# Mutating a nanobody against a HicB-like antitoxin

The starting design is a 125-residue nanobody that lays its CDR3 along a strand of the target, a HicB-like antitoxin domain-containing protein from Chloroflexota. All structures and binding outcomes here are predictions, with no experiment behind them.

Target: MDFAKILQSKLEADGSMRHILLYTDEDGAWCASVPSLPGCHSQGATREETLVNIKEAIALYVEALKEDGVPVPDEPEIMVLEQV

Starting design: QVQLQESGGGTVQPGGSLKLSCSAAPEISFSKQSMGWFRQAPGQEREFVAGIGWGGRIKYYADSVKGRFTISRDNAMNAVYLQMNSVKAEDTAVYYCAASKRSFIVIFEKLYDYWGQGTQVTVSS

The two are predicted to dock like this:
Amino acid sequence: MDFAKILQSKLEADGSMRHILLYTDEDGAWCASVPSLPGCHSQGATREETLVNIKEAIALYVEALKEDGVPVPDEPEIMVLEQV
Amino acid sequence: QVQLQESGGGTVQPGGSLKLSCSAAPEISFSKQSMGWFRQAPGQEREFVAGIGWGGRIKYYADSVKGRFTISRDNAMNAVYLQMNSVKAEDTAVYYCAASKRSFIVIFEKLYDYWGQGTQVTVSS
């Protein structure tokens, strides 16, 4: 298996656009993370399933922050993935 | 009614190691569940420790345990494990296994559907 490729994408969730990182692990499974929301991750057998799951995860993550009275992190207008 | 059961808790010296296990009643199939470990120290709120997605692909760790703890799963044994290495006094807590019906990992306990009763881990010299 090749190294997972990381794709940066945007999707609508909770009424706003969020940057997500989409990638495959060494076994070829699809994974997603949300850089602006630490600890918000999803997985799926396909890219499409993973996007559905991360959208739901984002919505629930944001709801939990609001219920706790914690400000929802802003989404930067531009986000750049750099290999260092 | 769904039950998770933790085991493997006990007393361990600082710098030592301990492995926690979580098993489920037959109606829970771990192969379709995201699993997490949480812990609660005296006087503290329960906090996220580690999570693992179905199939074991995604693993996420709280900053306080990164590099020291490893979460894993064994679907044939219907079990999830937390390997605790280089333990510190701050790791003393009741550890809880939790499962989610959903295919994602998030750090908030309110998003987990099934919980065990907890197992005590005590780090003392």

Numbering is sequential along each chain, not by an antibody scheme. Binder S103, I105 and I107 form backbone hydrogen bonds with target Q43, H41 and G39. Binder F104, V106, F108 and L111 cover the target helix from E56 to L65, flanked by salt bridges from binder R102 and K110. CDR2 rests on the target's strands.

## W54Y + R57S + F104I + V106L

Binder W54 touches target Q43 and G44, and binder R57 target D25. Binder F104 lies against target S42, E56, A57 and L60, and binder V106 against target C40 and Y61. The substitutions are predicted to be neutral for affinity, so the starting design stays. Binder S57 hydrogen-bonds to target D25, and target L60 passes from binder position 104 to L106, so gains and losses may cancel.

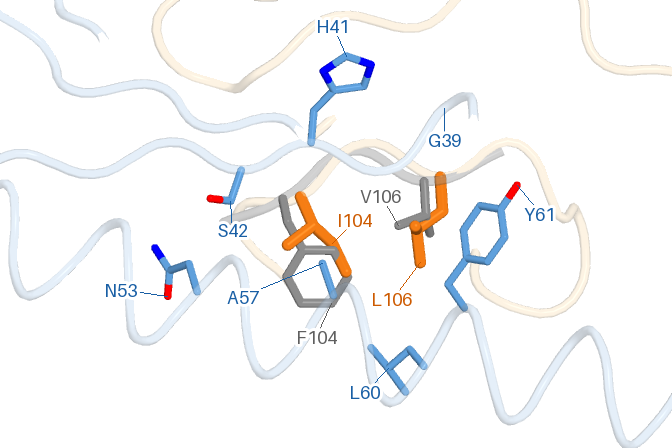
F104I and V106L near target A57, L60 and Y61, with old side chains gray, new ones orange and target residues blue. In every panel, a dashed line is a polar contact in that particular model; the discussion ignores those that don't recur across predictions.

## S34K + S103D + I107F + F108L

Binder S34 grazes target Q43, binder S103 and I107 pair with the target backbone, and binder F108 covers target Y61, A64 and L65. In the prediction, this design underperforms the start and is dropped. It cannot be placed reliably, so contacts offer no explanation.

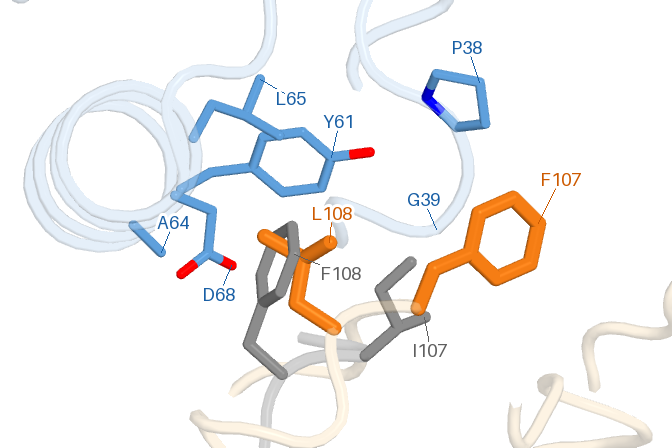
F108L and I107F near target G39, Y61, A64 and L65.

## S103D + I105L + I107P + K110R

Binder S103, I105 and I107 supply the backbone pairing, while binder K110 forms salt bridges with target E67 and D68. With these mutations, the computed verdict is improvement, and all are carried forward. Binder R110 keeps the bridges, and binder D103, L105 and P107 add contact with target N53, H41 and Y61 respectively. Together these may outweigh proline's lost backbone hydrogen bond and the aspartate's closeness to acidic target E49.

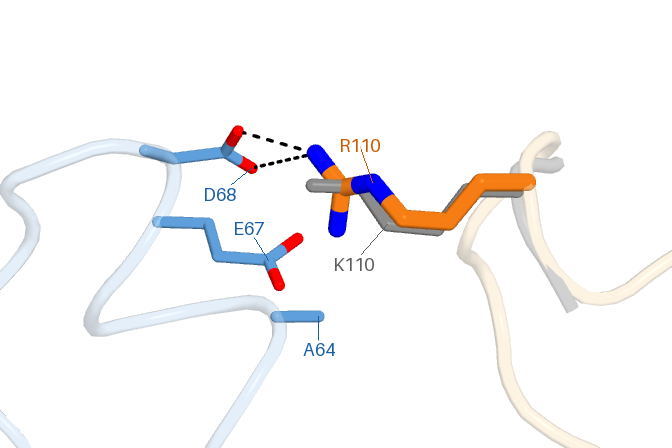
K110R beside target A64, E67 and D68.

## R102L + L105T + P107I + F108H

Binder R102 pairs with target E56, binder L105 and P107 touch target H41, G39 and Y61, and binder F108 covers the helix. Weaker binding is computed, and the mutations are discarded. The salt bridge to target E56 goes, binder T105 loses its backbone bond, and binder H108 trades target Y61 for a hydrogen bond to target D68. Polar replacements probably suit this largely nonpolar surface poorly.

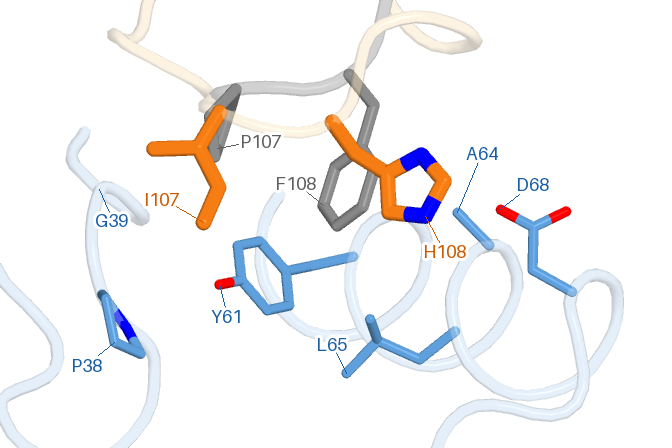
F108H and P107I near target P38, Y61 and D68.

## R57G + L111F

Binder R57 leans on target D25, and binder L111 on target L60. The pair enhances predicted affinity and joins the best design so far. Binder F111 spans target L60 and A64, G57 makes little contact, and binder W54 gains target A29. The ring may cover the helix better, or glycine may let CDR2 settle; the effects are not separated.

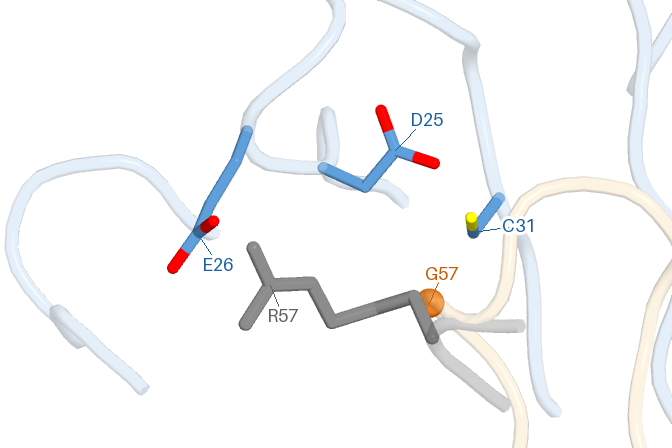
R57G near target D25, E26 and C31.

## W54Y + G55N + F111A

Binder W54 touches target A29, Q43 and G44, binder G55 skims the surface, and binder F111 spans target L60 and A64. As modelled, the design performs like the best so far, which stays. Binder Y54 keeps only target Q43, and binder A111 only target L60. New helix contacts from binder R102 and V106 may compensate.

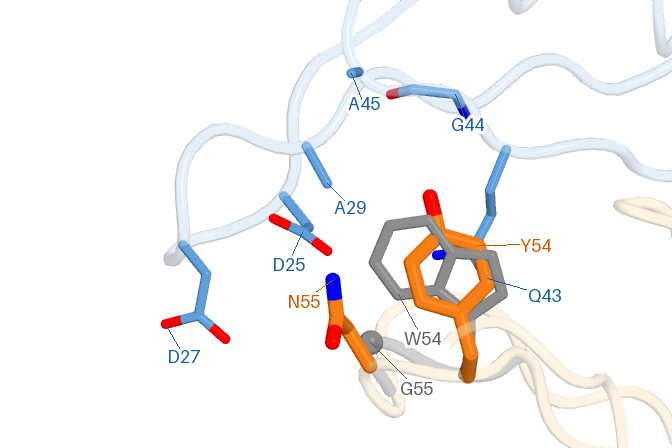
W54Y and G55N near target D25, A29 and Q43.

## I58V + P107D + F111I

Binder I58 sits on target C31, H41 and Q43, binder P107 on target G39 and Y61, and binder F111 on the helix. The predicted verdict is severe impairment, and nothing is kept. No dependable pose emerges, though burying a charge in proline's place is a plausible cost.

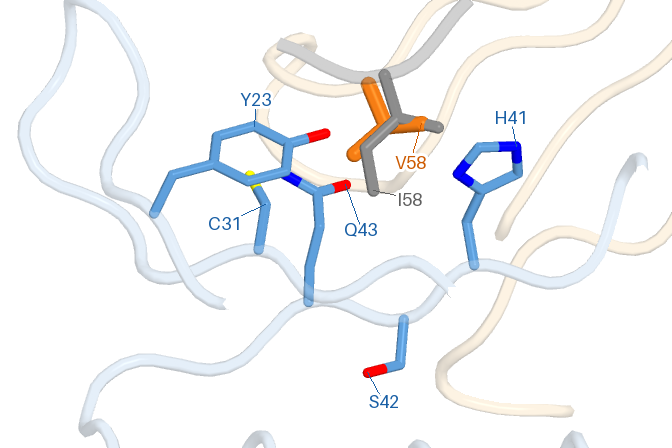
I58V near target C31, H41 and Q43.

## Y60W + F104Y + P107E

Binder Y60 touches target P38 and G39, binder F104 lies between strand and helix, and binder P107 meets target G39 and Y61. Computed binding is far weaker, so the design is set aside. Both new aromatics retain the old contacts, but binder E107 makes only glancing ones and binder R102 loses its salt bridge. The new charge or a buried tyrosine hydroxyl could be responsible.

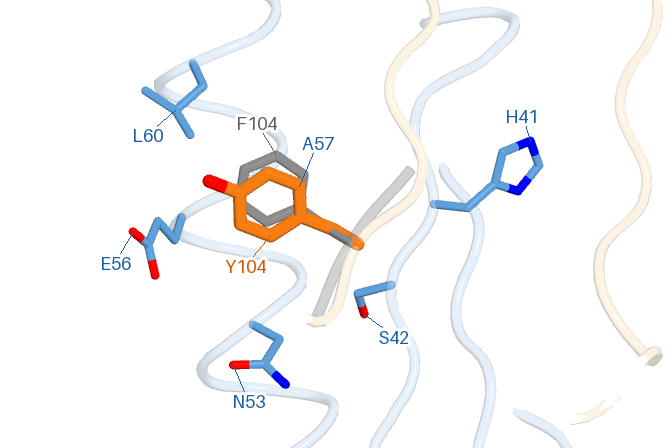
F104Y among target S42, E56, A57 and L60.

## D103Q + L105H + P107D

Binder D103 and L105 pair with the backbone of target Q43 and H41, and binder P107 rests on target G39 and Y61. The substitutions sharply reduce predicted affinity and are dropped. The pose is uncertain, but this is another poor result with an acid at binder position 107.

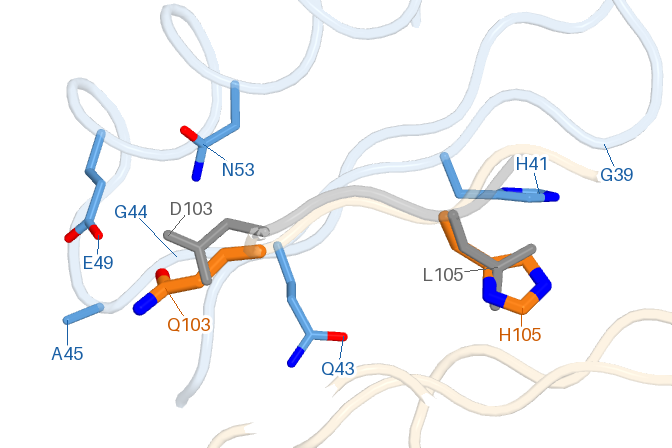
D103Q and L105H near target H41, Q43, E49 and N53.

## W54L + V106L + Y112F

Binder W54 covers target A29, Q43 and G44, binder V106 touches target C40 and Y61, and binder Y112 has no lasting contact. This design is predicted to outperform the best so far and replaces it. Binder L106 additionally reaches target A57 and L60, while binder L54 keeps the backbone bond to target Q43. Fuller hydrophobic filling may outweigh the loss of binder R102's salt bridge, although V106L also appeared in a neutral combination.

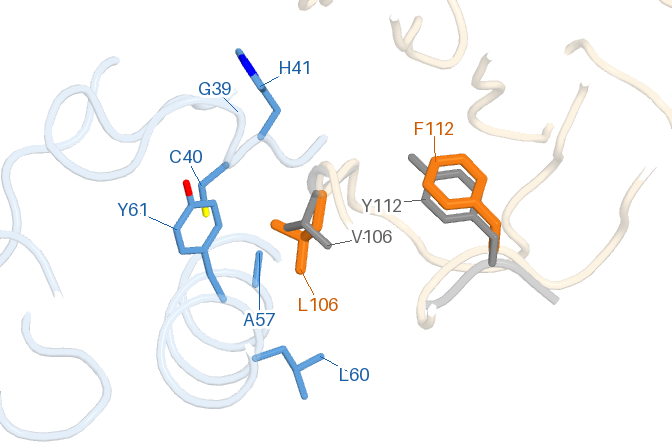
V106L and Y112F, with target C40, A57, L60 and Y61.

## Y60F + F104L + P107L

Binder Y60 and P107 flank target G39, and binder F104 reaches from target S42 to L60. Impaired binding is the expected verdict, so none is adopted. Binder L104 exchanges target L60 for N53, and binder L107 regains the backbone bond to target G39 but leaves target Y61. Reduced helix contact may be the cost.

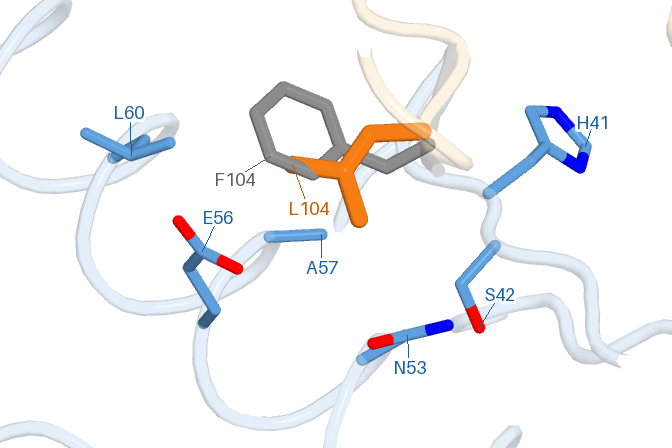
F104L near target S42, N53, A57 and L60.

## G57S + D103N + F111A

The backbone of binder G57 now bonds to target Y23, binder D103 touches target Q43 and N53, and binder F111 covers target L60 and A64. Binding is computed to weaken, and the best design so far stands. Binder S57 switches to target D25, binder N103 leaves target N53, and binder A111 scarcely reaches the helix. These losses apparently exceed any relief from removing the charge near target E49.

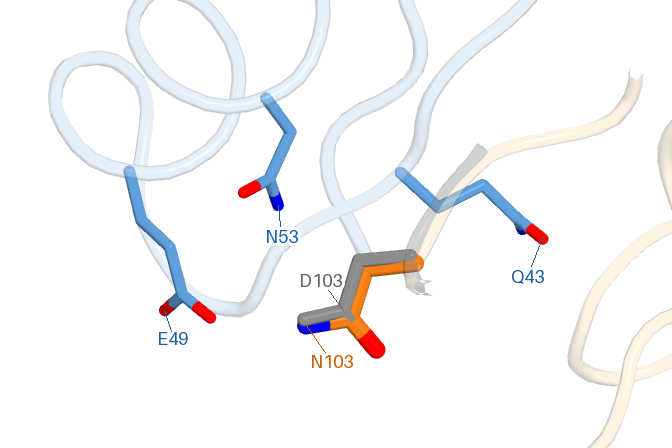
D103N beside target Q43, E49 and N53.

## D103Y + L106S + F111L

Binder D103 meets target Q43 and N53, binder L106 nestles among target C40, A57, L60 and Y61, and binder F111 covers the helix. The substitutions greatly reduce modelled affinity and are discarded. Binder S106 keeps only faint contact, and binder Y103 and L111 lose target N53 and A64 respectively. Leaving a small polar residue in a hydrophobic hollow is a likely cause.

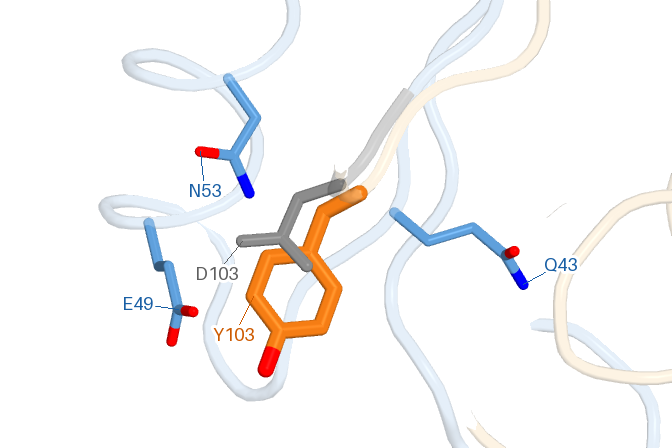
D103Y beside target Q43, E49 and N53.

## Y60L + P107L

Binder Y60 lies on target P38 and G39, and binder P107 on target G39 and Y61. In the prediction, the design falls far short of the best so far and is dropped. Binder L60 shifts from target P38 to H41, binder L107 loses target Y61, and binder L106 loses target L60. The two rings may help seat the neighbouring residues.

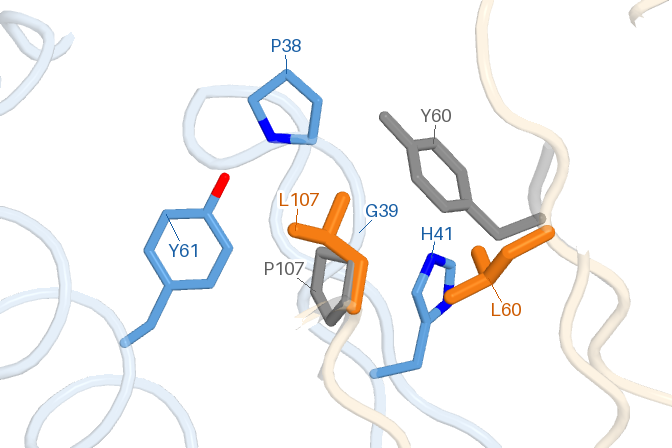
Y60L and P107L near target P38, G39, H41 and Y61.

## G53T + I58R + R110M

Binder G53 grazes target Q43, binder I58 covers target C31, H41 and Q43, and binder R110 bridges to target E67 and D68. The computed verdict is strong impairment, so nothing carries forward. Binder R58 swings to target Y23, and binder M110 cannot form salt bridges. Weakening both ends of the interface probably explains the result.

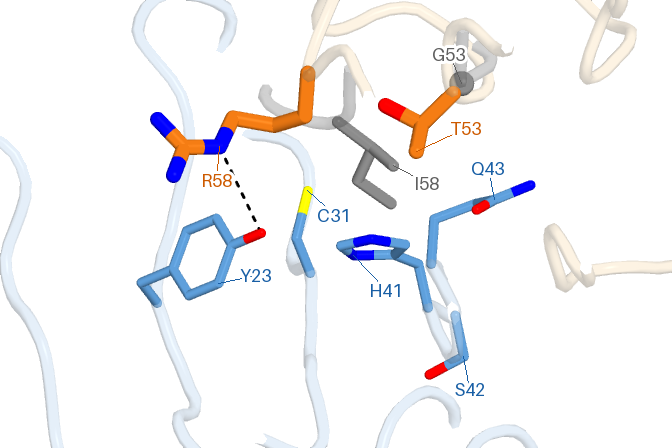
I58R and G53T near target Y23, C31, H41 and Q43.

## L54R + G56L + L105I + R110V

Binder L54 and L105 hydrogen-bond to target Q43 and H41, binder G56 skims target D25, and binder R110 holds target E67 and D68. Much weaker binding is computed, and the design is set aside. Binder V110 has no lasting contact, R54 loses its hydrogen bond, and I105 keeps its own. The missing salt bridges are again a suspect, though not isolated.

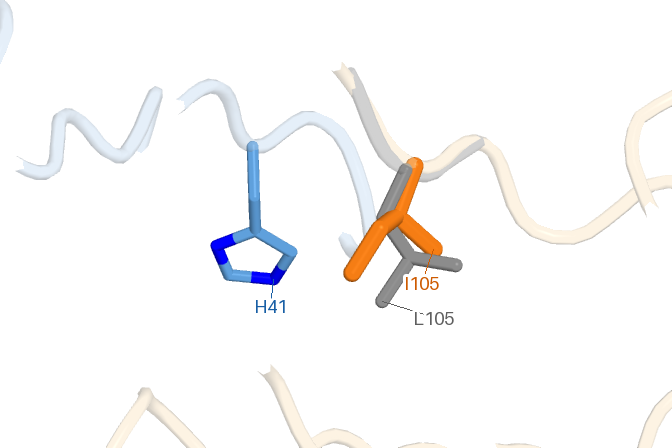
L105I beside target H41.

## S34E + D103R + F104L + L106F

Binder S34 and D103 hydrogen-bond to target Q43, while binder F104 and L106 fill the space between strand and helix. The substitutions markedly reduce predicted affinity and are not kept. Those bonds to target Q43 disappear, binder L104 retains only target A57, and binder F106 loses target C40. The altered shapes may push CDR3 off the strand.

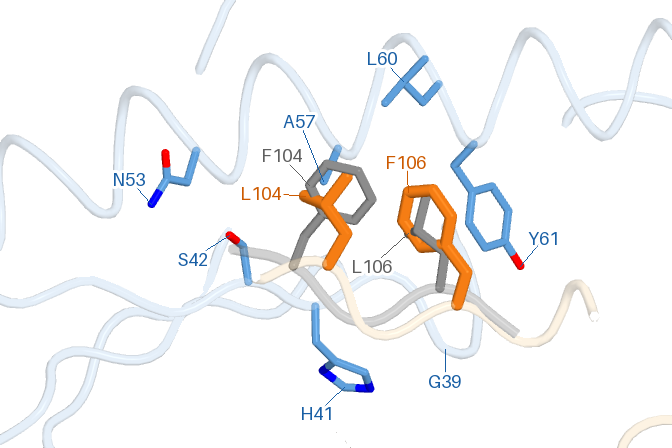
L106F and F104L near target S42, A57, L60 and Y61.

## R102Y + L105R

Binder R102 now only brushes target Q43 and L60, and binder L105 pairs with the backbone of target H41. As modelled, the design heavily underperforms the best so far and is dropped. Without a trustworthy pose, the cause is unclear, though charge at binder position 105 may disturb the pairing.

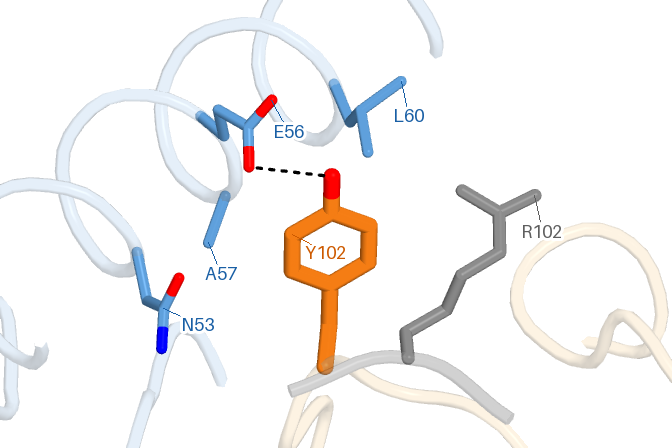
R102Y near target N53, E56, A57 and L60.

## The resulting design and the target's preferences

The best design overall is W54L + R57G + S103D + I105L + V106L + I107P + K110R + L111F + Y112F. It is predicted to bind far better than the start, with a confidently modelled interface.

Final design: QVQLQESGGGTVQPGGSLKLSCSAAPEISFSKQSMGWFRQAPGQEREFVAGIGLGGGIKYYADSVKGRFTISRDNAMNAVYLQMNSVKAEDTAVYYCAASKRDFLLPFERFFDYWGQGTQVTVSS

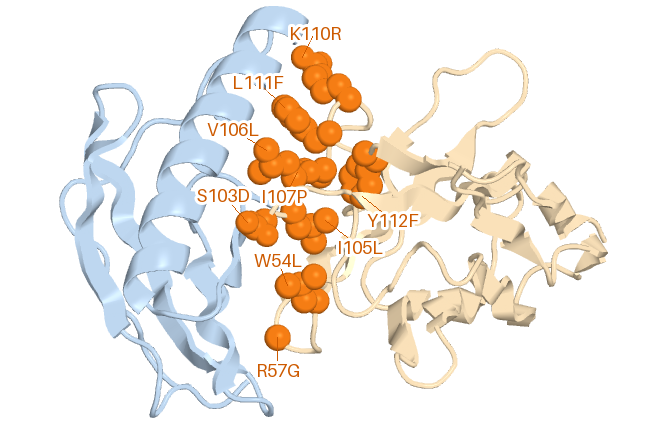
The final complex, with the target pale blue, the binder pale orange and side chains that differ from the start as orange spheres.

The predictions favor a CDR3 that pairs with the target strand while covering the adjacent helix. Because mutations always come in groups, preferences at single positions are inferences.

Binder positions 103 and 105 supply backbone bonds to target Q43 and H41, with aspartate tolerated at the first and leucine or isoleucine favored at the second. Hydrophobic binder F104, L106 and F108 cover target A57, L60, Y61, A64 and L65, and binder P107 fits against target G39 and Y61. Binder F111 extends that cover, although alanine is tolerated there in one combination. Binder position 110 favors arginine or lysine, facing target E67 and D68, whereas the salt bridge from binder R102 appears dispensable.

In CDR2, the predictions favor binder I58 over target C31, H41 and Q43, and binder Y60 against target P38 and G39. Binder positions 54 and 57 contribute backbone bonds and do not seem to need large side chains.

The changes to avoid, as predicted, are acids at binder position 107, polar or charged residues at 105 and 106, loss of the positive charge at 110, and replacement of binder I58 or F108. Each appears only in designs computed to bind more weakly.